Q: The target is a histidine kinase from Alphaproteobacteria: MGGPLESELAFRAQLVIPEQLQLYDYWRRQADGKSMPSRNEIHPSGFKRLLPTISLIDVEHDPKRYRVRLAGTGLRDVYQREMTGTYLDEVQWGFNRDYWLAACYRIVDRKRPAQGIVRAPARGKEHLVQFWLRLPLSNGGKRVDMILCYDSFISTEKAIVLSELVQA

The starting minibinder is: MTEEEKEILILTKKLAIKVMIKEVIKQGKQFGFDDDSEITYKLDENGKPTIATVDGIEFDLTQ

Predicted complex (target, then binder):
């Protein structure tokens, strides 16, 4: 893999949702050459139209745990449960709990953004595909202390259209 | 990295996302990528990449 710019371009190329790109570009700008911005450098005015898609996870260390500080209304609507204040390791979120714990672990360990695609795990929502983006933040140090989360739920029909529009 | 190598990397990542959307819909698979995803190439006799493998999933670059 080439330098940081090359890896950033390759990662960015996988973000097929325009709002994902908007949030990623904002986060990268606020990092200002660092591996990640501090939480104090991220301002809601930079993504206020995206707030229903936004969630925040606090990262606790020693032991490593992940607590939902804020869950976007879009996420709560799909999972149909109150999520604020819960720990990811204590919640039975259908069949996806281990997936999300692994994703958080990778982000915290590598201090780099991650993105992915899953079918929505909630009963009655199997026709939705979840496009996610996770962006690490620090409390001013070098470790990840918070994760800025984006989640978009797209019907399988629309997701197929998106796949055909990706120019390769 | 050369400009051609950068273009192949970006192409590979775009092809990966297209396939992964379809696999999520078809088989219920779950995918997550970061910039450390493992990528390998299979080359033809002239050294041109023909297949890319991203985290164990193969992509035909000759299409």
């Amino acid at each position: 893999m080439g330098g940081p710019l090359e890896s950033e371009l390759a990662f960015r190329a996988q973000l097929v949702i325009p709002e994902q790109l908007q949030l990623y570009d904002y986060w990268r700008r606020q990092a200002d050459g660092k591996s990640m911005p501090s939480r104090n450098e991220i301002h809601p005015s930079g993504f206020k139209r995206l707030l229903p898609t936004i969630s925040l996870i606090d990262v606790e260390h020693d032991p490593k745990r992940y607590r939902v500080r804020l869950a976007g209304t879009g996420l709560r609507d799909v999972y149909q449960r109150e999520m604020t204040g819960t720990y990811l390791d204590e919640v039975q979120w259908g069949f996806n709990r281990d997936y999300w714990l692994a994703a958080c672990y990778r982000i915290v360990d590598r201090k780099r953004p991650a993105q992915g695609i899953v079918r929505a795990p909630a009963r009655g929502k199997e026709h939705l595909v979840q496009f996610w983006l996770r962006l690490p933040l620090s409390n001013g140090g070098k470790r990840v202390d918070m994760i800025l989360c984006y989640d978009s739920f797209i019907s399988t029909e629309k997701a197929i259209v998106l796949s055909e529009l990706v120019q390769a | 990295m050369t400009e051609e190598e950068k273009e192949i990397l970006i192409l590979t990542k775009k092809l990966a996302i297209k396939v992964m959307i379809k696999e999520v819909i078809k088989q219920g698979k779950q995918f997550g990528f970061d910039d450390d995803s493992e990528i390998t190439y299979k080359l033809d006799e002239n050294g041109k990449p023909t297949i890319a493998t991203v985290d164990g999933i193969e992509f035909d670059l000759t299409q």

A: All structures and binding changes here are computed predictions, not laboratory measurements.

Q: Trial 1 is D34→Y. The binder's strand residue D34 forms a salt bridge with target R106 and touches target A114. What happens?

A: Predicted binding is unchanged, so the start remains the working design. Tyrosine lies against both target residues, while binder D36 takes over the salt bridge, perhaps compensating.

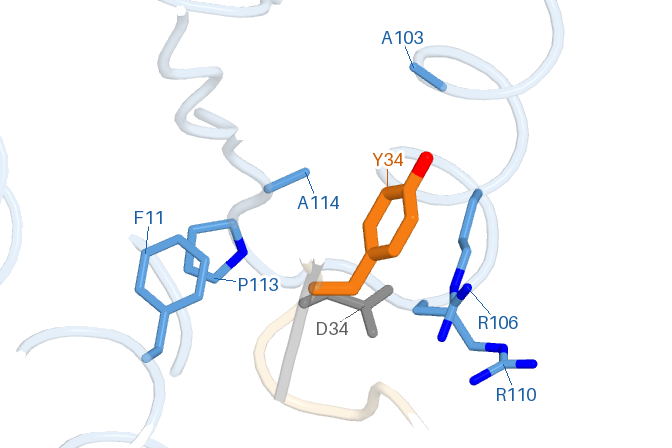
D34→Y near target R106 and A114, with the old side chain gray, the new one orange and target residues blue. In every panel, a dashed line is a polar contact in that particular model; a bond that most other predictions lack is treated as absent in the text.

Q: Trial 2 pairs I10→M and D35→E. In the binder's helix, I10 touches target A13; in its loop, D35 touches target S7 and pairs with target R112.

A: Predicted binding is greatly improved, and this becomes the working design. Methionine touches target L9 and A13. Glutamate keeps the salt bridge and adds one to target R28, plus hydrogen bonds to target Y24 and the P113 backbone. Its longer reach may outweigh repulsion from nearby target E8, though neither mutation is tested alone.

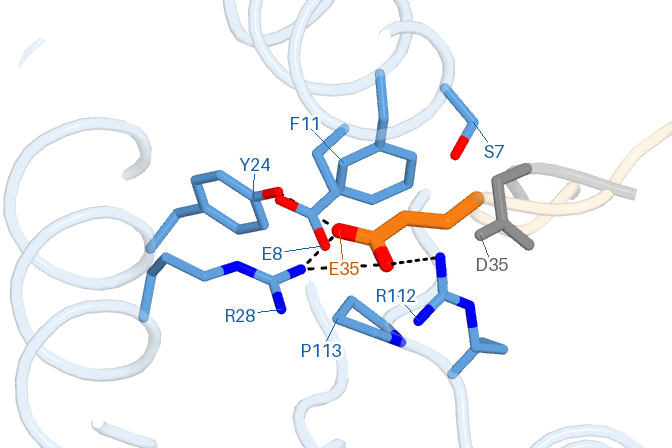
D35→E among target E8, Y24, R28 and R112.

Q: Trial 3 combines I21→W and F31→D. Binder I21 nestles against target F131, A159 and S163, while binder F31's backbone bonds to target Y99 and I117.

A: The pair is predicted to weaken binding greatly, and no reliable bound arrangement emerges. Tryptophan may crowd its site, or aspartate may destabilize the strand.

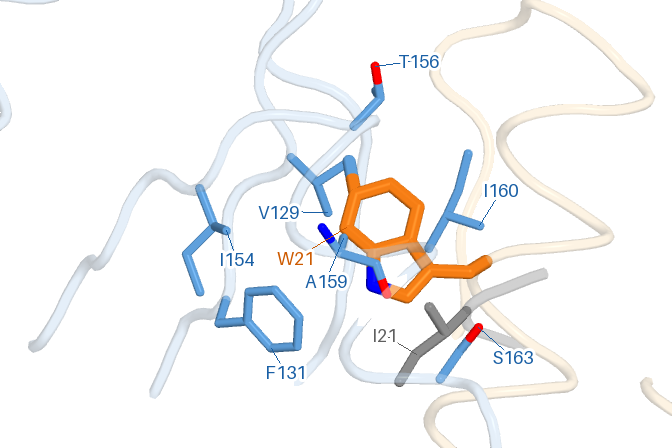
I21→W beside target F131, A159 and S163.

Q: What about K13→F and A16→T in trial 4? Binder K13 contacts target A10 and Q14, and binder A16 only grazes that glutamine.

A: They are predicted to be harmless, but are not kept. Phenylalanine covers the same residues and threonine makes no lasting contact, suggesting that the lysine's charge is dispensable.

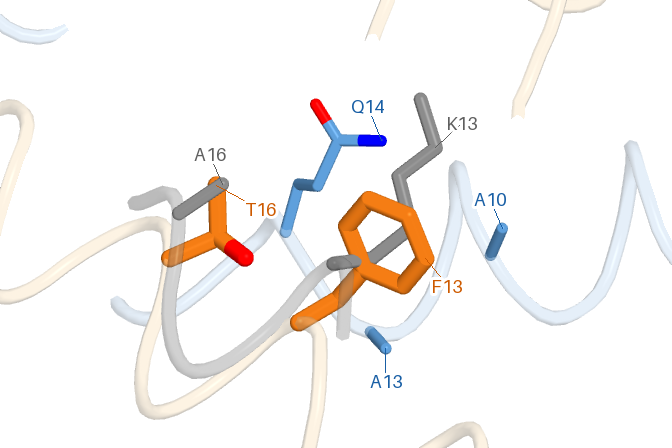
K13→F and A16→T near target A10, A13 and Q14.

Q: Trial 5 is D34→F. The aspartate now forms salt bridges with target R106 and R110.

A: Predicted binding is sharply reduced. Phenylalanine touches target A103, R106, I107 and A114, while binder D36 switches from target R112 to R106 and R110. That rearrangement may be costly, but the contacts don't clearly explain why the similar tyrosine is tolerated in the starting design.

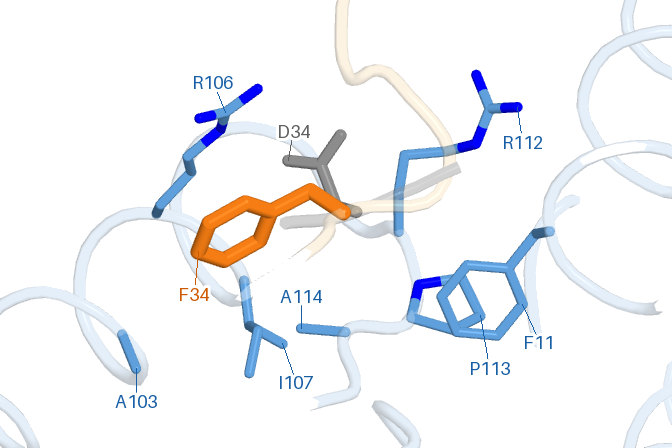
D34→F against target A103, R106, I107 and A114.

Q: Trial 6 brings M1→Y and F31→Y. Binder M1 touches target E6, and binder F31 holds target Y99 and I117 through its backbone.

A: Together they are predicted to be very harmful. Those backbone bonds persist and binder Y1 adds a hydrogen bond to target E6. Binder K13 loses its bond to target Q14, which hardly explains so large a drop.

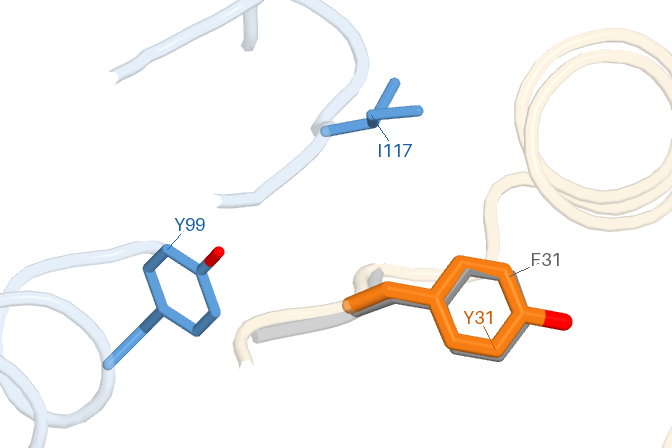
F31→Y beside target Y99 and I117.

Q: In trial 7, V24→Y accompanies E35→T. The valine rests on target I117, V118 and R119; the glutamate bonds to target Y24, R28 and R112.

A: Predicted binding is greatly reduced, and the binder cannot be placed with confidence. Threonine probably lacks the reach and charge for that network, and tyrosine may be too bulky for the valine's site.

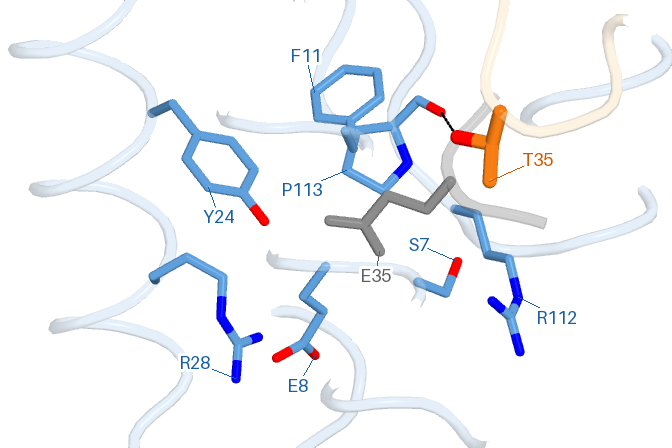
E35→T among target Y24, R28 and R112.

Q: Trial 8 is I25→V. This binder helix residue touches target T156, A159 and I160, and its backbone bonds to target R119.

A: The mutation is predicted to strengthen binding and joins the working design. Valine keeps all those contacts except A159, and binder K18 regains hydrogen bonds to the backbone of target S163 and V166. The helix may settle better with the smaller side chain.

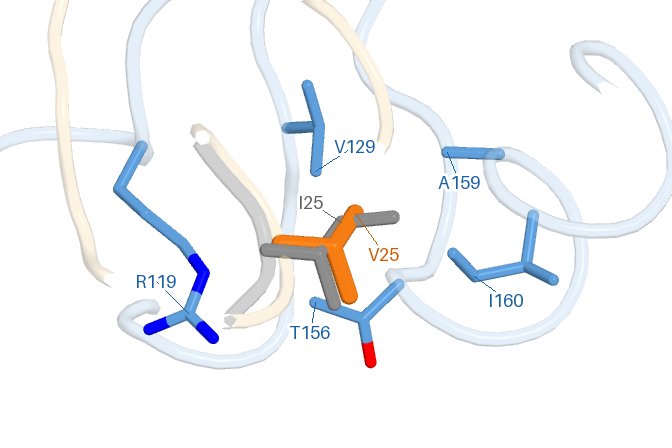
I25→V near target R119, T156, A159 and I160.

Q: Trial 9 combines M10→I and K13→V. The methionine touches target L9, A10 and A13; the lysine, target A10 and Q14.

A: This pair is predicted to be helpful, and both are carried forward. Isoleucine only brushes target A13, while valine sits against target A10, A13 and Q14. A compact nonpolar group plausibly suits those alanines, but the two effects cannot be separated.

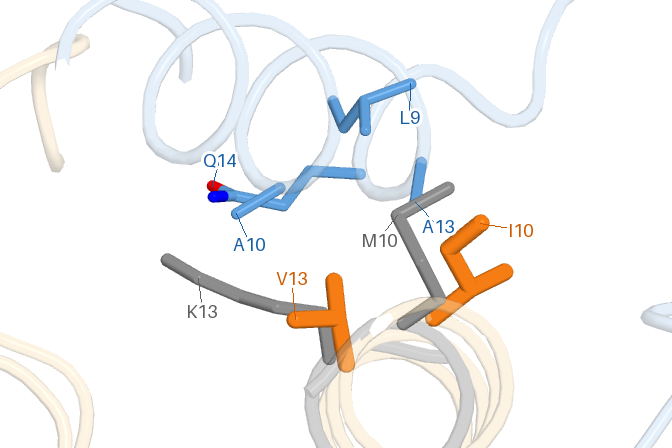
K13→V and M10→I facing target L9, A10, A13 and Q14.

Q: How do L15→R and F33→R fare in trial 10? Binder L15 touches target A168, and binder F33 pairs backbones with target Q115.

A: Predicted binding is about the same, and neither is kept. Both contacts survive, and binder R33 adds a hydrogen bond to target Q14. Backbone pairing probably depends little on this side chain.

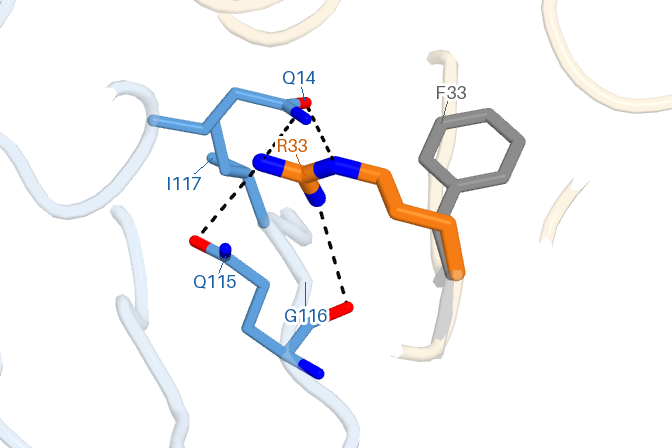
F33→R beside target Q14 and Q115.

Q: Trial 11 is L9→D with E35→N. The leucine touches target A10, and the glutamate still engages target Y24, R28 and R112.

A: They are predicted to weaken binding. Aspartate makes no steady contact. Asparagine keeps the backbone bond to target P113 and gains a hydrogen bond to target S7, but loses both salt bridges and the bond to target Y24. Either mutation could be responsible.

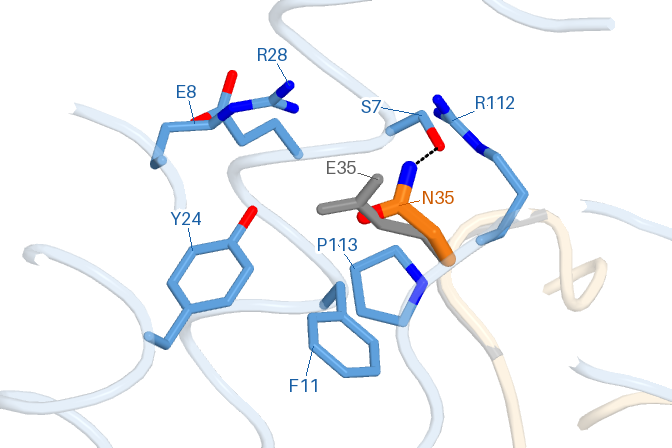
E35→N among target S7, Y24, R28, R112 and P113.

Q: Trial 12 makes M1→R and M20→D. Binder M1 lies against target E6, while binder M20 skims target I117.

A: The combination is predicted to be very harmful, leaving no dependable model of the complex. Aspartate may destabilize the helix or sit poorly near nonpolar target I117, though the arginine could also contribute.

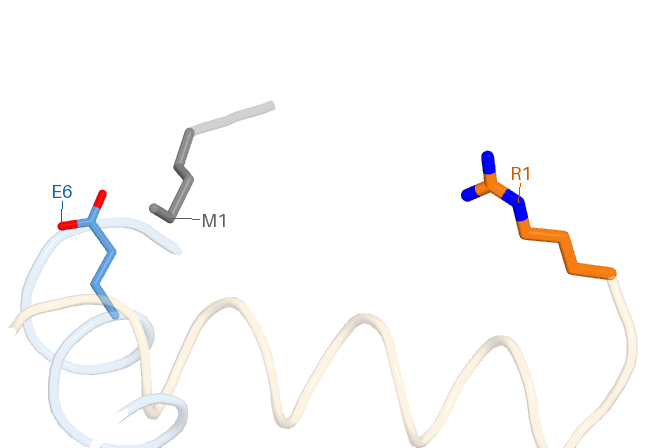
M1→R near target E6, with the variant laid onto the earlier design's pose.

Q: Trial 13 pairs F33→I and D34→T. The phenylalanine's backbone bonds to target Q115, and the aspartate pairs with target R106 and R110.

A: Predicted binding is unchanged, as is the working design. Isoleucine preserves the backbone bond, and threonine hydrogen-bonds to both arginines, apparently standing in for the salt bridges.

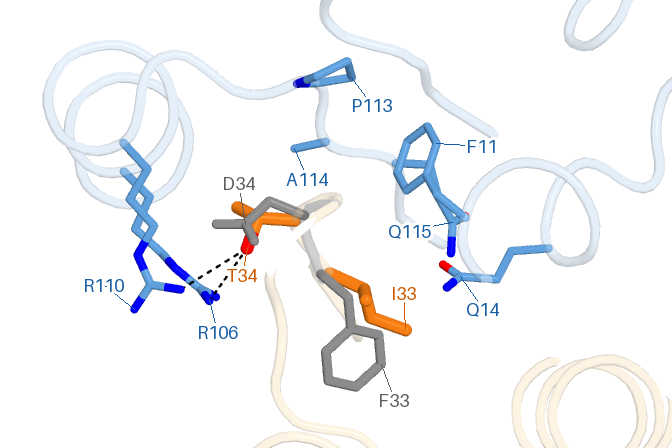
D34→T and F33→I near target R106, R110 and Q115.

Q: And I10→W with D34→Q in trial 14? The isoleucine scarcely reaches target A13, and the aspartate has those same salt bridges.

A: These are predicted to be harmless, but are not adopted. Tryptophan spreads over target L9, R12 and A13. Glutamine bonds to the backbone of target R106 and R112, again suggesting that a neutral polar residue can serve here.

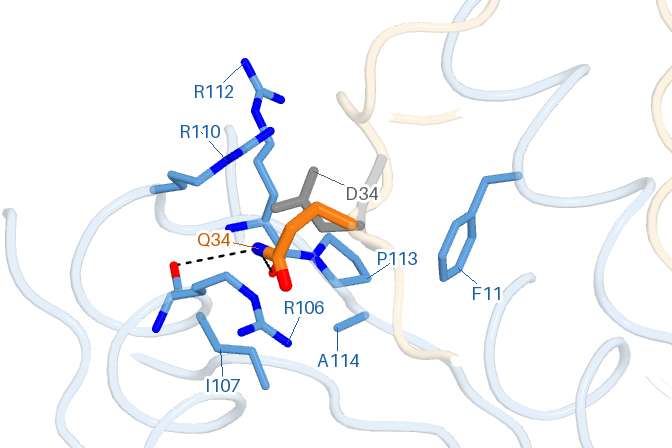
D34→Q beside target R106, R110 and R112.

Q: Trial 15 combines K14→L and G28→Q. Binder K14 touches target V166, and binder G28, in a loop, grazes target R119.

A: Predicted binding is much reduced. Both positions keep similar contacts, so these don't explain it. Elsewhere, binder L9, D36 and S37 each lose a contact; possibly the loop needs glycine's flexibility.

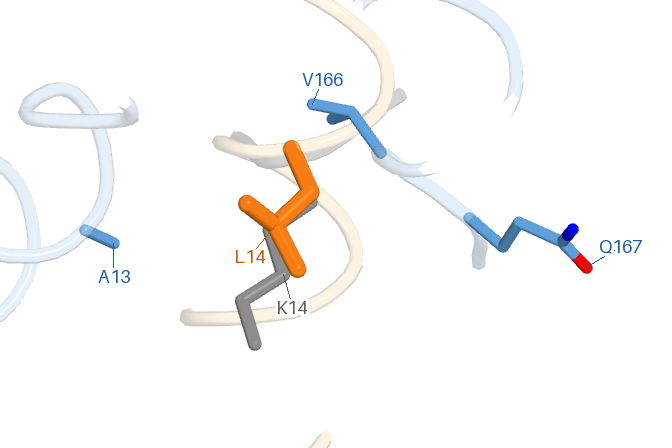
K14→L near target A13, V166 and Q167.

Q: Trial 16 is V25→L. The valine rests against target T156 and I160.

A: Predicted binding holds steady, and valine stays. Leucine also reaches target A159, as isoleucine does, so shape rather than size alone probably accounts for isoleucine's poorer showing.

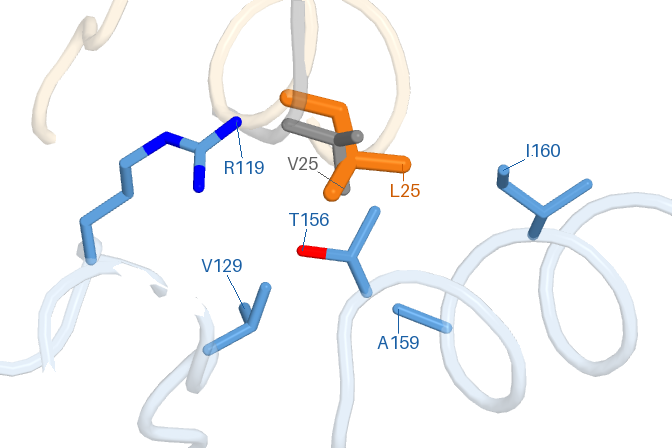
V25→L against target T156, A159 and I160.

Q: Trial 17 is K18→Y. The lysine hydrogen-bonds to the backbone of target S163 and V166.

A: The swap is predicted to be harmless, but is not retained. Tyrosine lies against target V16, S163 and V166, perhaps making up in packing for the lost hydrogen bonds.

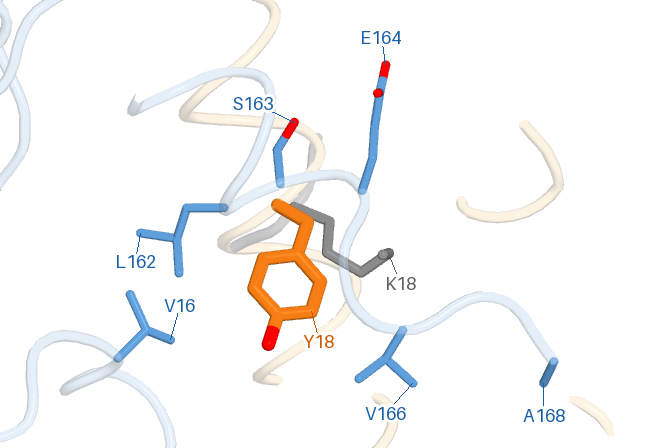
K18→Y beside target V16, S163 and V166.

Q: Trial 18 is L15→V. The leucine touches target A168.

A: Predicted binding is unchanged, and leucine stays. Valine hardly reaches that alanine, suggesting that the contact matters little.

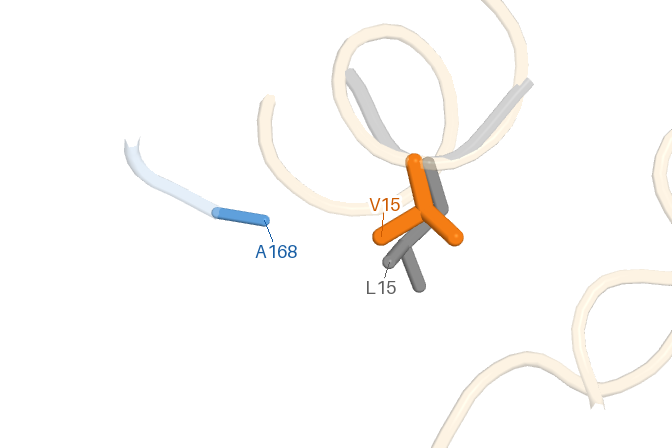
L15→V near target A168.

Q: Which design is best overall?

A: The working design from trial 9, carrying K13→V, I25→V and D35→E, is predicted to bind far better than the start: MTEEEKEILILTVKLAIKVMIKEVVKQGKQFGFDEDSEITYKLDENGKPTIATVDGIEFDLTQ

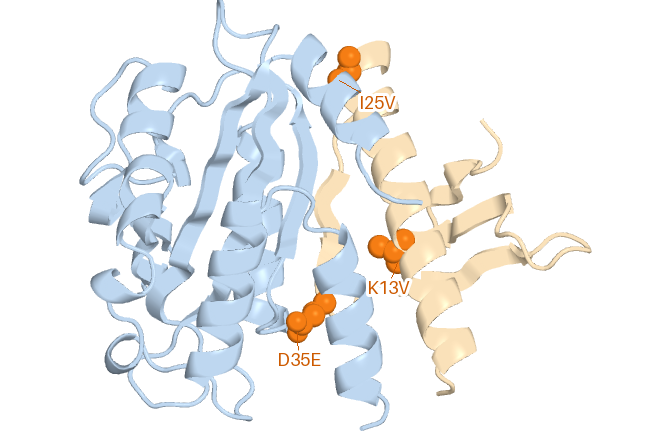
The final complex, with the target pale blue, the binder pale orange and side chains that differ from the start as orange spheres.

Q: What does this target want from a binder?

A: The predictions favor a helix with compact nonpolar side chains: valine at 13 against target A10 and A13, I21 and V24 against the patch around target F131 and I117, and valine or leucine at 25. The binder's strand pairs its backbone at 31 and 33 with target I117 and Q115, and position 33 accepts varied side chains. An acidic loop then faces the target's arginines, with glutamate favored at 35 to reach target Y24, R28 and R112. Binder position 34 accepts aspartate, threonine or glutamine, and 10, 15 and 18 also have latitude.

The predictions disfavor phenylalanine at binder position 34. On the evidence of paired mutations only, they also caution against short neutral residues at 35, large aromatics at 21 or 24, aspartate at 9 or 20, and replacing binder M1, K14, G28 or F31.